Interviewer: The target is a toluene ortho-monooxygenase subunit, with this sequence: MSSTVFLALQANDDTRHVIDAIMADNPAASLDPQPAMVRITAPGTLVVRRETIEELIGRDFDLQELHVNMISLSGRVDETDDIFTLSWDR

The starting minibinder is: SEYREFLERLIAALEDIIRAAEEEGDDFRVFLREYNEKVNAPASKLDDPEEKVSDFQELFAEARVKGKSSKEAARELLEEARRRLREAP

Predicted starting complex, target first:
Amino acid sequence: MSSTVFLALQANDDTRHVIDAIMADNPAASLDPQPAMVRITAPGTLVVRRETIEELIGRDFDLQELHVNMISLSGRVDETDDIFTLSWDR
Amino acid sequence: SEYREFLERLIAALEDIIRAAEEEGDDFRVFLREYNEKVNAPASKLDDPEEKVSDFQELFAEARVKGKSSKEAARELLEEARRRLREAP
């Protein structure tokens, strides 16, 4: 049995490329778009990589900016300058 | 019970979160730092952590979508956790 994690982000122009990067780096994740919110769910682990976001937007991205658009999440957060990870250890 | 212990931990964490929001600022970054340390990380060691945590994070999301701040949403979780603890056998 694997537990899922989720990340909910505001749906706006600023998060479009962030969401695309997350889906590219997490092929097992599913995306549930809603009018004001996008919910991304993954089995076990969800990874957000600064490098992938920067490739898509074509400029520097500060991973701490994710917090501005976060609505909610479920999973233990591990965060560095380069990677934001949600996971359950069991 | 493990669920009762989870609720007790959650209540204590939410009280700390509300205090932190009053002292440091009412934003999601402050909420997440405290919630991750006191709720998400310990819950990762429990059986079925998704079941225990996701109900409350769905409530949080609903409050946030309606325009409530992280502190206001945390208060709603606190009230619900206290209600569930009173009703637990």

Designer: Every structure and outcome here reflects a computed prediction of the interface, not a laboratory measurement.

Interviewer: The first trial makes the binder replacements Phe28Trp, Ala41Glu, Asp47Asn and Glu50Tyr. Is this variant predicted to bind more strongly?

Designer: No, it is predicted to be weaker. Glu41 gains a salt bridge with target Arg76, but Asn47 gives up one with target Arg90, and Tyr50 loses the hydrogen bonds to target Thr4. Phe28 rests against target Met70, Ser72 and Leu73, whereas the larger tryptophan finds no lasting contact. The starting design remains the baseline.

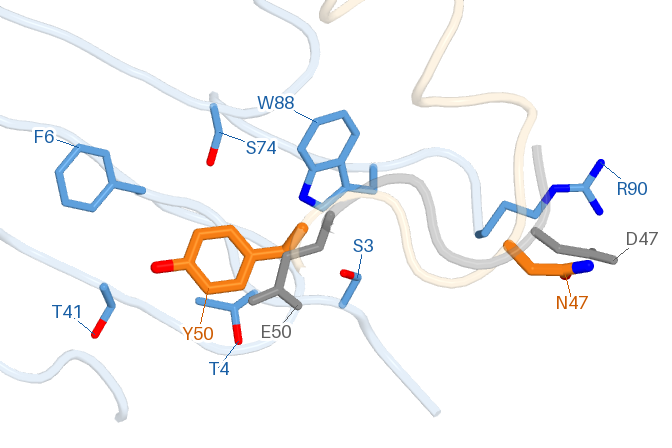
Glu50Tyr and Asp47Asn near target Ser3, Thr4, Trp88 and Arg90, with old side chains gray, new ones orange and target residues blue. Only one of the repeated predictions is pictured each time, with dashes for its possible hydrogen bonds; the discussion ignores those that don't recur across predictions.

Interviewer: Would you expect Phe28Ala and Leu32Gly to destabilise the complex?

Designer: Yes, it is likely destabilised. These residues in the binder's second helix cover target Met70, Leu73 and Val77, and neither small replacement keeps hold. That probably exposes a hydrophobic patch, and glycine may also loosen the helix.

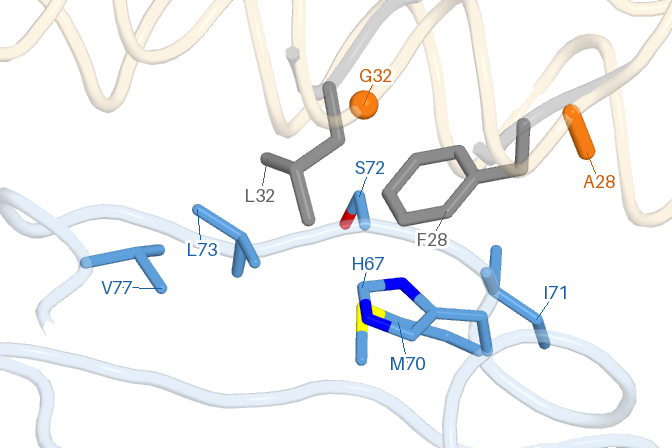
Phe28Ala and Leu32Gly beside target Met70, Leu73 and Val77.

Interviewer: Do Lys45Asp and Val53Asn enhance predicted affinity over the baseline?

Designer: No, predicted affinity is diminished. Asp45 forms a salt bridge with target Arg90, but binder Asp47 loses its own. In the third helix, Val53 lies against target Trp88, while the polar asparagine hardly engages it, suggesting that this ring prefers a nonpolar neighbour.

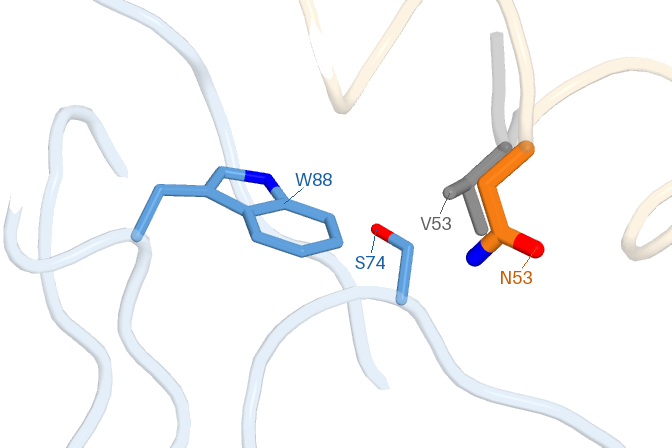
Val53Asn with target Ser74 and Trp88.

Interviewer: Is a variant with Lys45Asp, Glu50Asn, Phe60Asn and Val65Phe modelled as a stronger binder?

Designer: No, it is modelled as weaker. Asp45 only grazes target Arg90, and Asn50 keeps just part of the hold on target Thr4. Asn60 swaps aromatic packing against target Ser72 for a hydrogen bond, while Phe65 retains target Met37 but loses Ile71. Reduced packing is a plausible cause.

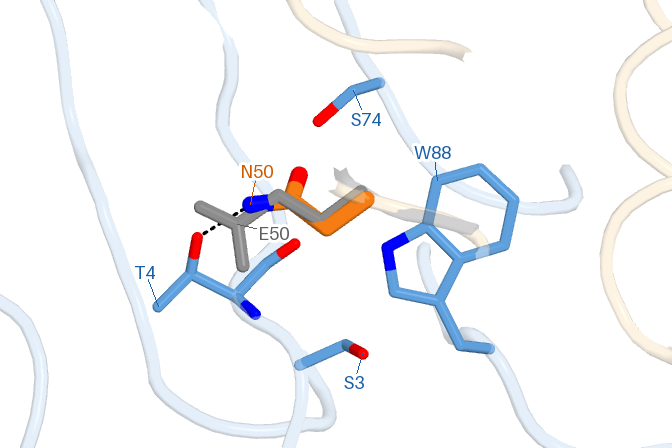
Glu50Asn near target Ser3, Thr4 and Trp88.

Interviewer: Would you expect Ser44Glu and Arg64Leu to destabilise the complex?

Designer: Yes, likely severely, and no reliable bound arrangement emerges. In the baseline, Ser44 hydrogen-bonds to target Asp89, and Arg64 to the backbone of target Ile71. Glutamate could repel the aspartate, and leucine's side chain cannot donate a hydrogen bond, so either might be responsible.

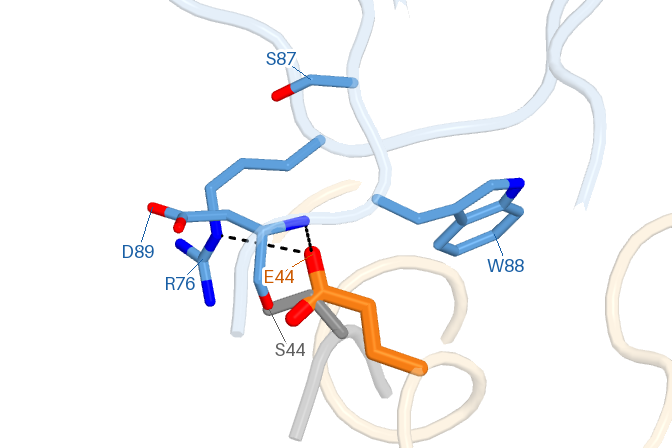
Ser44Glu with target Arg76, Trp88 and Asp89.

Interviewer: Do Phe28Leu and Leu32Ile enhance computed affinity?

Designer: No, computed affinity falls sharply, and the binder's placement becomes uncertain. Both replacements stay hydrophobic, so the target patch around Met70 and Leu73 may demand a particular shape. The contacts do not explain why this pair fares worse than alanine and glycine.

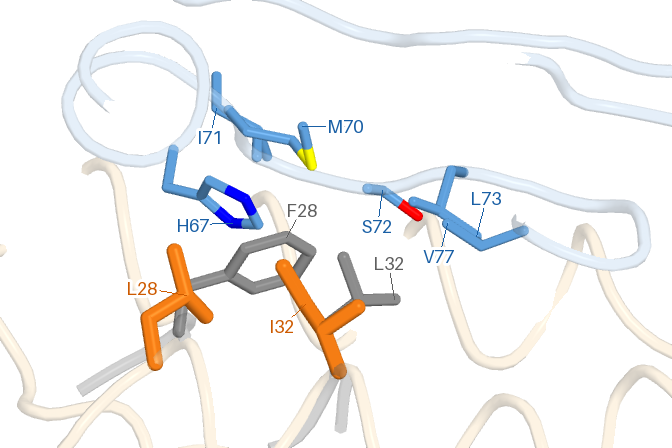
Phe28Leu and Leu32Ile beside target Met70, Leu73 and Val77.

Interviewer: Is the variant with Glu50Ser and Gln57Met predicted to bind more strongly?

Designer: Yes, it is predicted to be stronger, and it becomes the baseline. Ser50 keeps the hydrogen bond to the backbone of target Thr4 and now nestles against target Ser3 and Trp88. Met57 gives up glutamine's side-chain hydrogen bond to target Ser72, but keeps the backbone one and the packing against target Phe6 and Leu73. Methionine plausibly suits those nonpolar neighbours better, though the two effects cannot be separated.

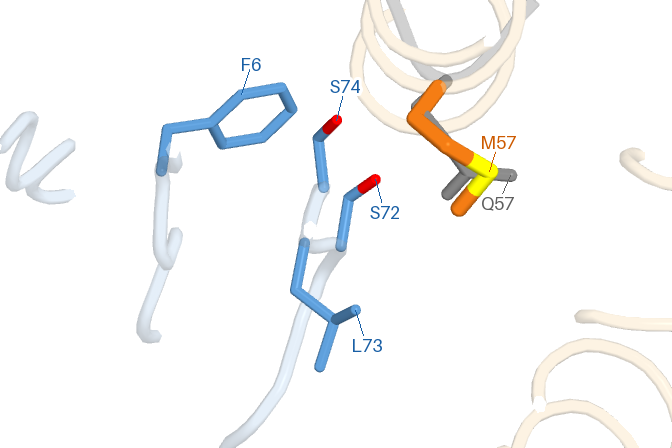
Gln57Met among target Phe6, Ser72, Leu73 and Ser74.

Interviewer: Would you expect Val53Arg and Met57Leu to destabilise the complex?

Designer: Yes, it is likely far less stable, with no dependable binding geometry. Arginine puts a long, charged chain where valine meets target Trp88. Leucine branches where the flexible methionine fits against target Phe6 and Leu73. Either could spoil the fit of the third helix.

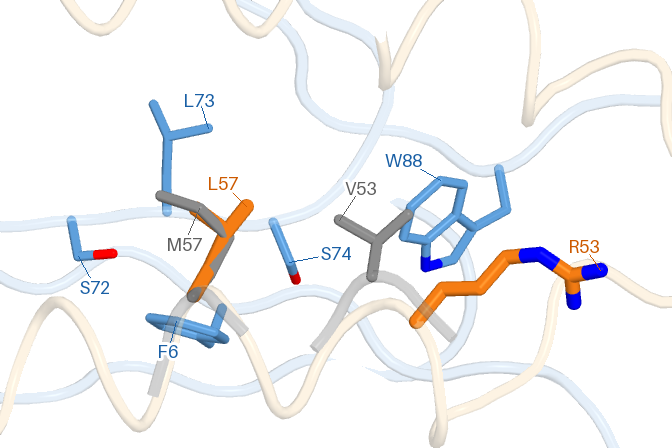
Met57Leu and Val53Arg with target Phe6, Leu73 and Trp88.

Interviewer: Do Ala41Lys and Ser54Gly enhance predicted affinity over the baseline?

Designer: Yes, predicted affinity is enhanced, and both carry forward. Lys41 lies along target Arg76, which alanine scarcely reaches; since both are positive, any benefit presumably comes from their hydrocarbon portions. Gly54 loses a hydrogen bond to target Ser74, but might leave more room at that strand. Neither replacement can be credited alone.

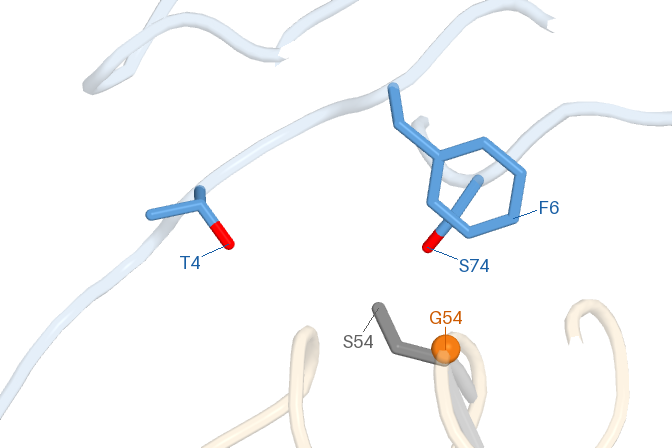
Ser54Gly near target Thr4, Phe6 and Ser74.

Interviewer: Do Ala43Arg and Ser44Asp make a stronger binder in the prediction?

Designer: No, weaker binding is predicted. Ser44 fits against target Trp88 and hydrogen-bonds to target Asp89, while neither new residue holds a contact. Binder Lys41 also parts from target Arg76. As with glutamate at position 44, repulsion from target Asp89 is a reasonable suspicion.

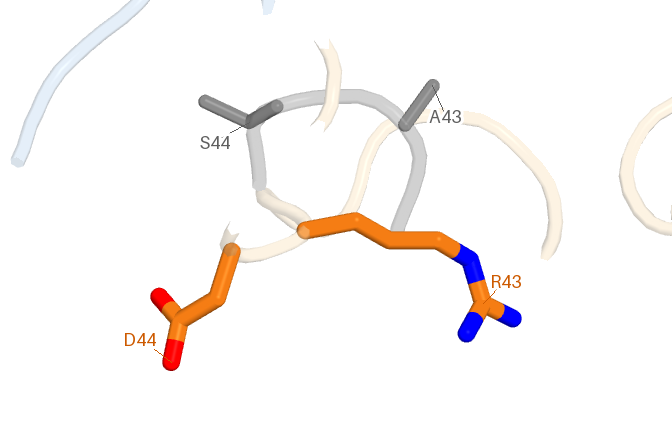
Ser44Asp and Ala43Arg, with the old binder laid onto the new pose.

Interviewer: Would you expect Leu32Phe and Arg64Thr to destabilise the complex?

Designer: Yes, it is likely destabilised. Phe32 keeps target Leu73 and Val77 and adds His67. Thr64 still touches target Ile71 but loses the hydrogen bond to its backbone, perhaps for lack of reach. Nearby, binder Phe60 and Val65 lose target Ser72 and Met37 respectively, suggesting that this end of the helix loosens.

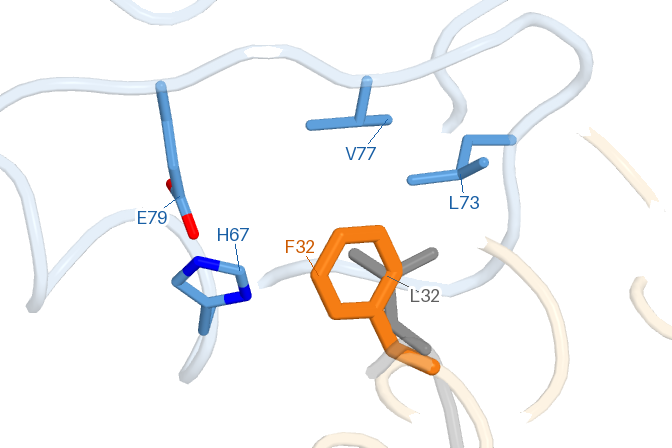
Leu32Phe beside target His67, Leu73 and Val77.

Interviewer: Does Tyr35Val enhance computed affinity?

Designer: Yes, computed affinity is enhanced, and Val35 joins the baseline. Neither residue at this second-helix position consistently touches the target. Neighbouring contacts shift, with binder Leu32 gaining target His67 and losing Val77. The effect may be indirect, through how the helix sits, but the contacts do not explain the gain.

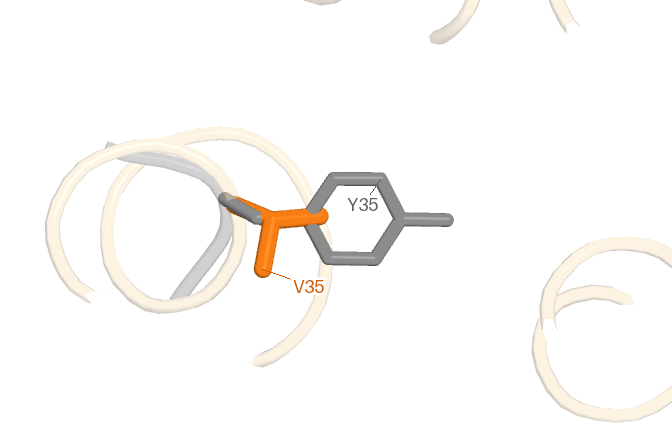
Tyr35Val on the binder, with no target residue close enough to draw.

Interviewer: Is a variant with Arg29Gln, Asp48Glu, Phe60Met and Ala61Phe modelled as stronger?

Designer: No, it is modelled as much weaker, and cannot be placed with confidence. In the baseline, Arg29 touches target His67, Phe60 touches target Ser72, and Asp48 is peripheral. Ala61 sits near target Met37, Ile71 and Ser72, where a phenyl ring might not fit, although any of these replacements could contribute.

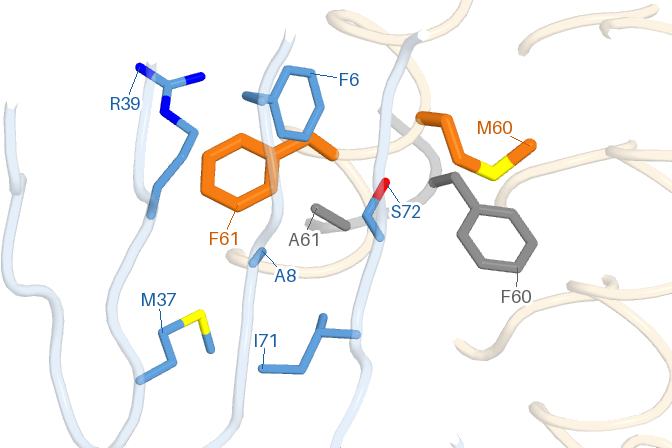
Ala61Phe and Phe60Met near target Met37, Ile71 and Ser72.

Interviewer: Would you expect Asn40Ser and Asp48Val to destabilise the complex?

Designer: Yes, it is likely destabilised. Asn40 hydrogen-bonds to the backbone of target Gly75; here the shorter serine keeps only the contact with target Trp88. Val48, in the binder's loop, makes no lasting contact, and its neighbour Pro49 loses target Ser3 and Trp88. Either loss could matter.

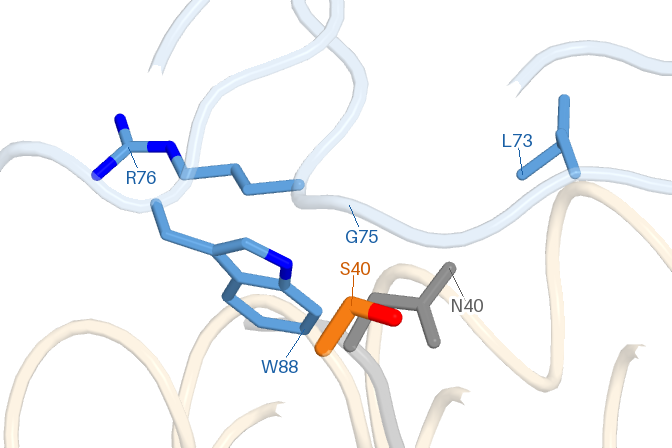
Asn40Ser with target Gly75, Arg76 and Trp88.

Interviewer: Do Leu14Met and Glu58Leu enhance predicted affinity?

Designer: No, predicted affinity is diminished. Position 14, in the first helix, stays off the interface. Leu58 preserves the packing against target Phe6 and Arg39 but cannot form glutamate's salt bridge with that arginine. The missing charge pair seems the likelier cause.

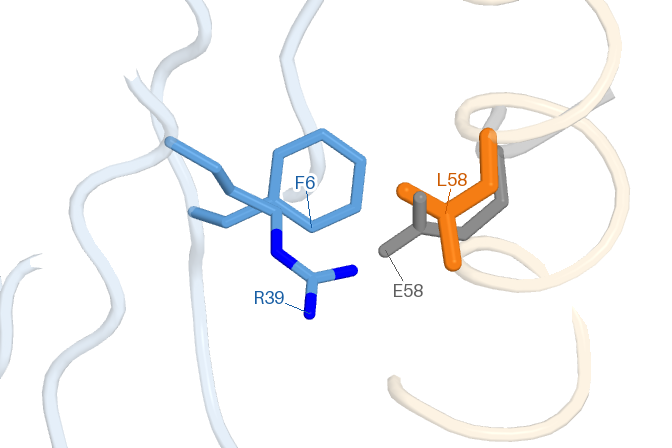
Glu58Leu beside target Phe6 and Arg39.

Interviewer: Are Leu32Phe, Asn40Ser, Ser50Glu and Met57Ile predicted to strengthen binding?

Designer: No, predicted binding is far weaker, with no trustworthy arrangement to inspect. These replacements alter the partners of target Leu73, Gly75, Thr4 and Phe6 all at once. Isoleucine, like leucine earlier, branches where methionine does not, which hints at a shape requirement at position 57 without isolating it.

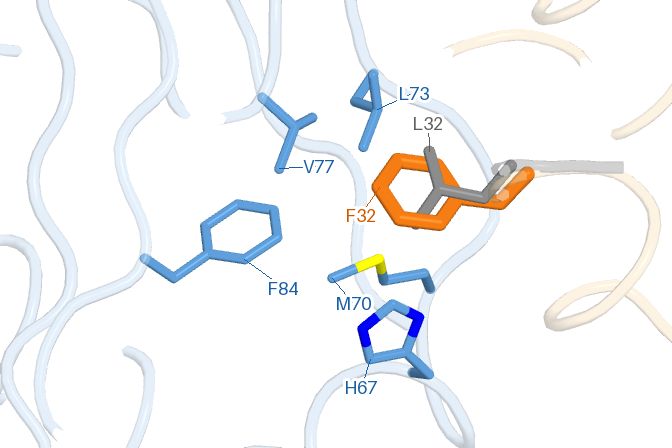
Leu32Phe among target His67, Met70, Leu73 and Val77.

Interviewer: Would you expect Asn40Ser and Gly54Ser to destabilise the complex?

Designer: Yes, it is likely destabilised. Ser54 recovers its hydrogen bond to target Ser74, but Ser40 again misses the backbone of target Gly75, and binder Phe28 loses target Ser72. The restored bond apparently does not compensate.

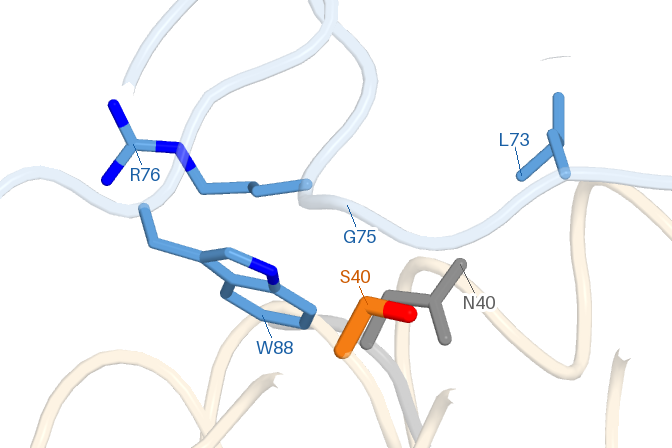
Asn40Ser near target Leu73, Gly75 and Trp88.

Interviewer: Do Ser50His and Val65Leu enhance computed affinity?

Designer: No, computed affinity is comparable, so the baseline stays. His50 adds hydrogen bonds to target Ser3 and Thr4, where serine at this stage only packs. Leu65 keeps target Met37 and trades target Ile71 for Ala36. Both may be tolerated, or their effects may cancel.

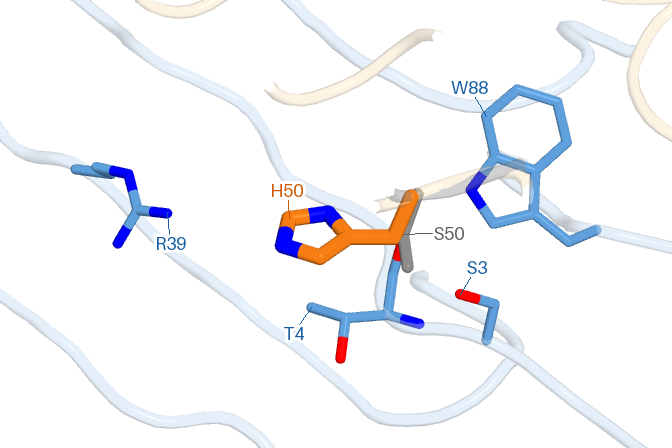
Ser50His with target Ser3, Thr4 and Trp88.

Interviewer: Is a variant with Asn40Ser, Asp48Val, Lys52Trp and Ser70Pro predicted to bind more strongly?

Designer: Yes, it is predicted to be stronger, and all four are kept. This time Ser40 does hydrogen-bond to the backbone of target Gly75, and it leans on target Arg76. Val48, Trp52 and Pro70 have no persistent target contact. Because Asn40Ser and Asp48Val by themselves fare worse on the same baseline, the difference lies with Lys52Trp, Ser70Pro or both. They may adjust how the binder's helices sit, though the contacts do not show how.

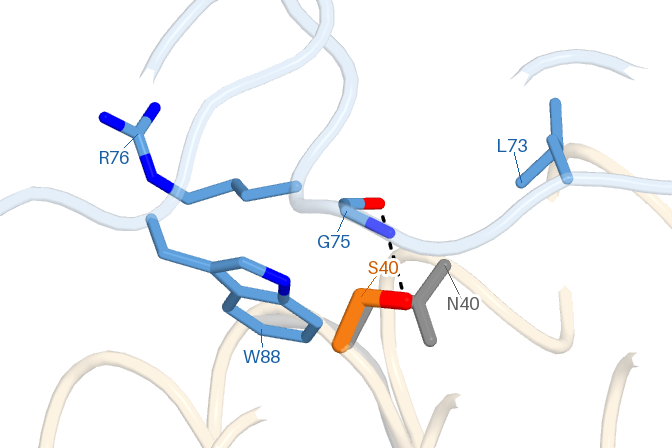
Asn40Ser beside target Leu73, Gly75, Arg76 and Trp88.

Interviewer: Which design is best overall?

Designer: That one, which is predicted to bind far better than the start. It carries Tyr35Val, Asn40Ser, Ala41Lys, Asp48Val, Glu50Ser, Lys52Trp, Ser54Gly, Gln57Met and Ser70Pro.

Its sequence is: SEYREFLERLIAALEDIIRAAEEEGDDFRVFLREVNEKVSKPASKLDVPSEWVGDFMELFAEARVKGKSPKEAARELLEEARRRLREAP

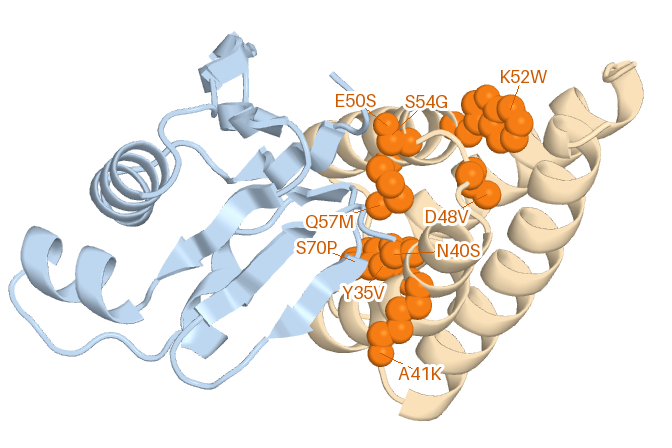
The final complex, with the target pale blue, the binder pale orange and side chains that differ from the start as orange spheres.

Interviewer: What does this target want from a binder?

Designer: The predictions favor well-fitted nonpolar side chains on the binder's second and third helices. Phe28 and Leu32 cover target Met70, His67 and Leu73, and Val53 meets target Trp88. A flexible Met57 lies against target Phe6 and Leu73, while the compact Ala61 and Val65 meet target Met37.

Around that packing, they favor polar residues that reach the target's backbone: Asn36 to target Val77, Ser40 to target Gly75, Ser50 to target Thr4 and Arg64 to target Ile71. An acidic Glu58 pairs with target Arg39. The favored design also has a long side chain at binder position 41 and small residues at 44 and 54, and positions off the interface, such as 35, can matter too.

The predictions disfavor acids at binder position 44, reshaping the pair at 28 and 32, polar or charged residues at 53, branching at 57, bulk at 61, and losing the charge at 58 or the hydrogen bond at 64. Those warnings all come from combined replacements, so each remains an inference.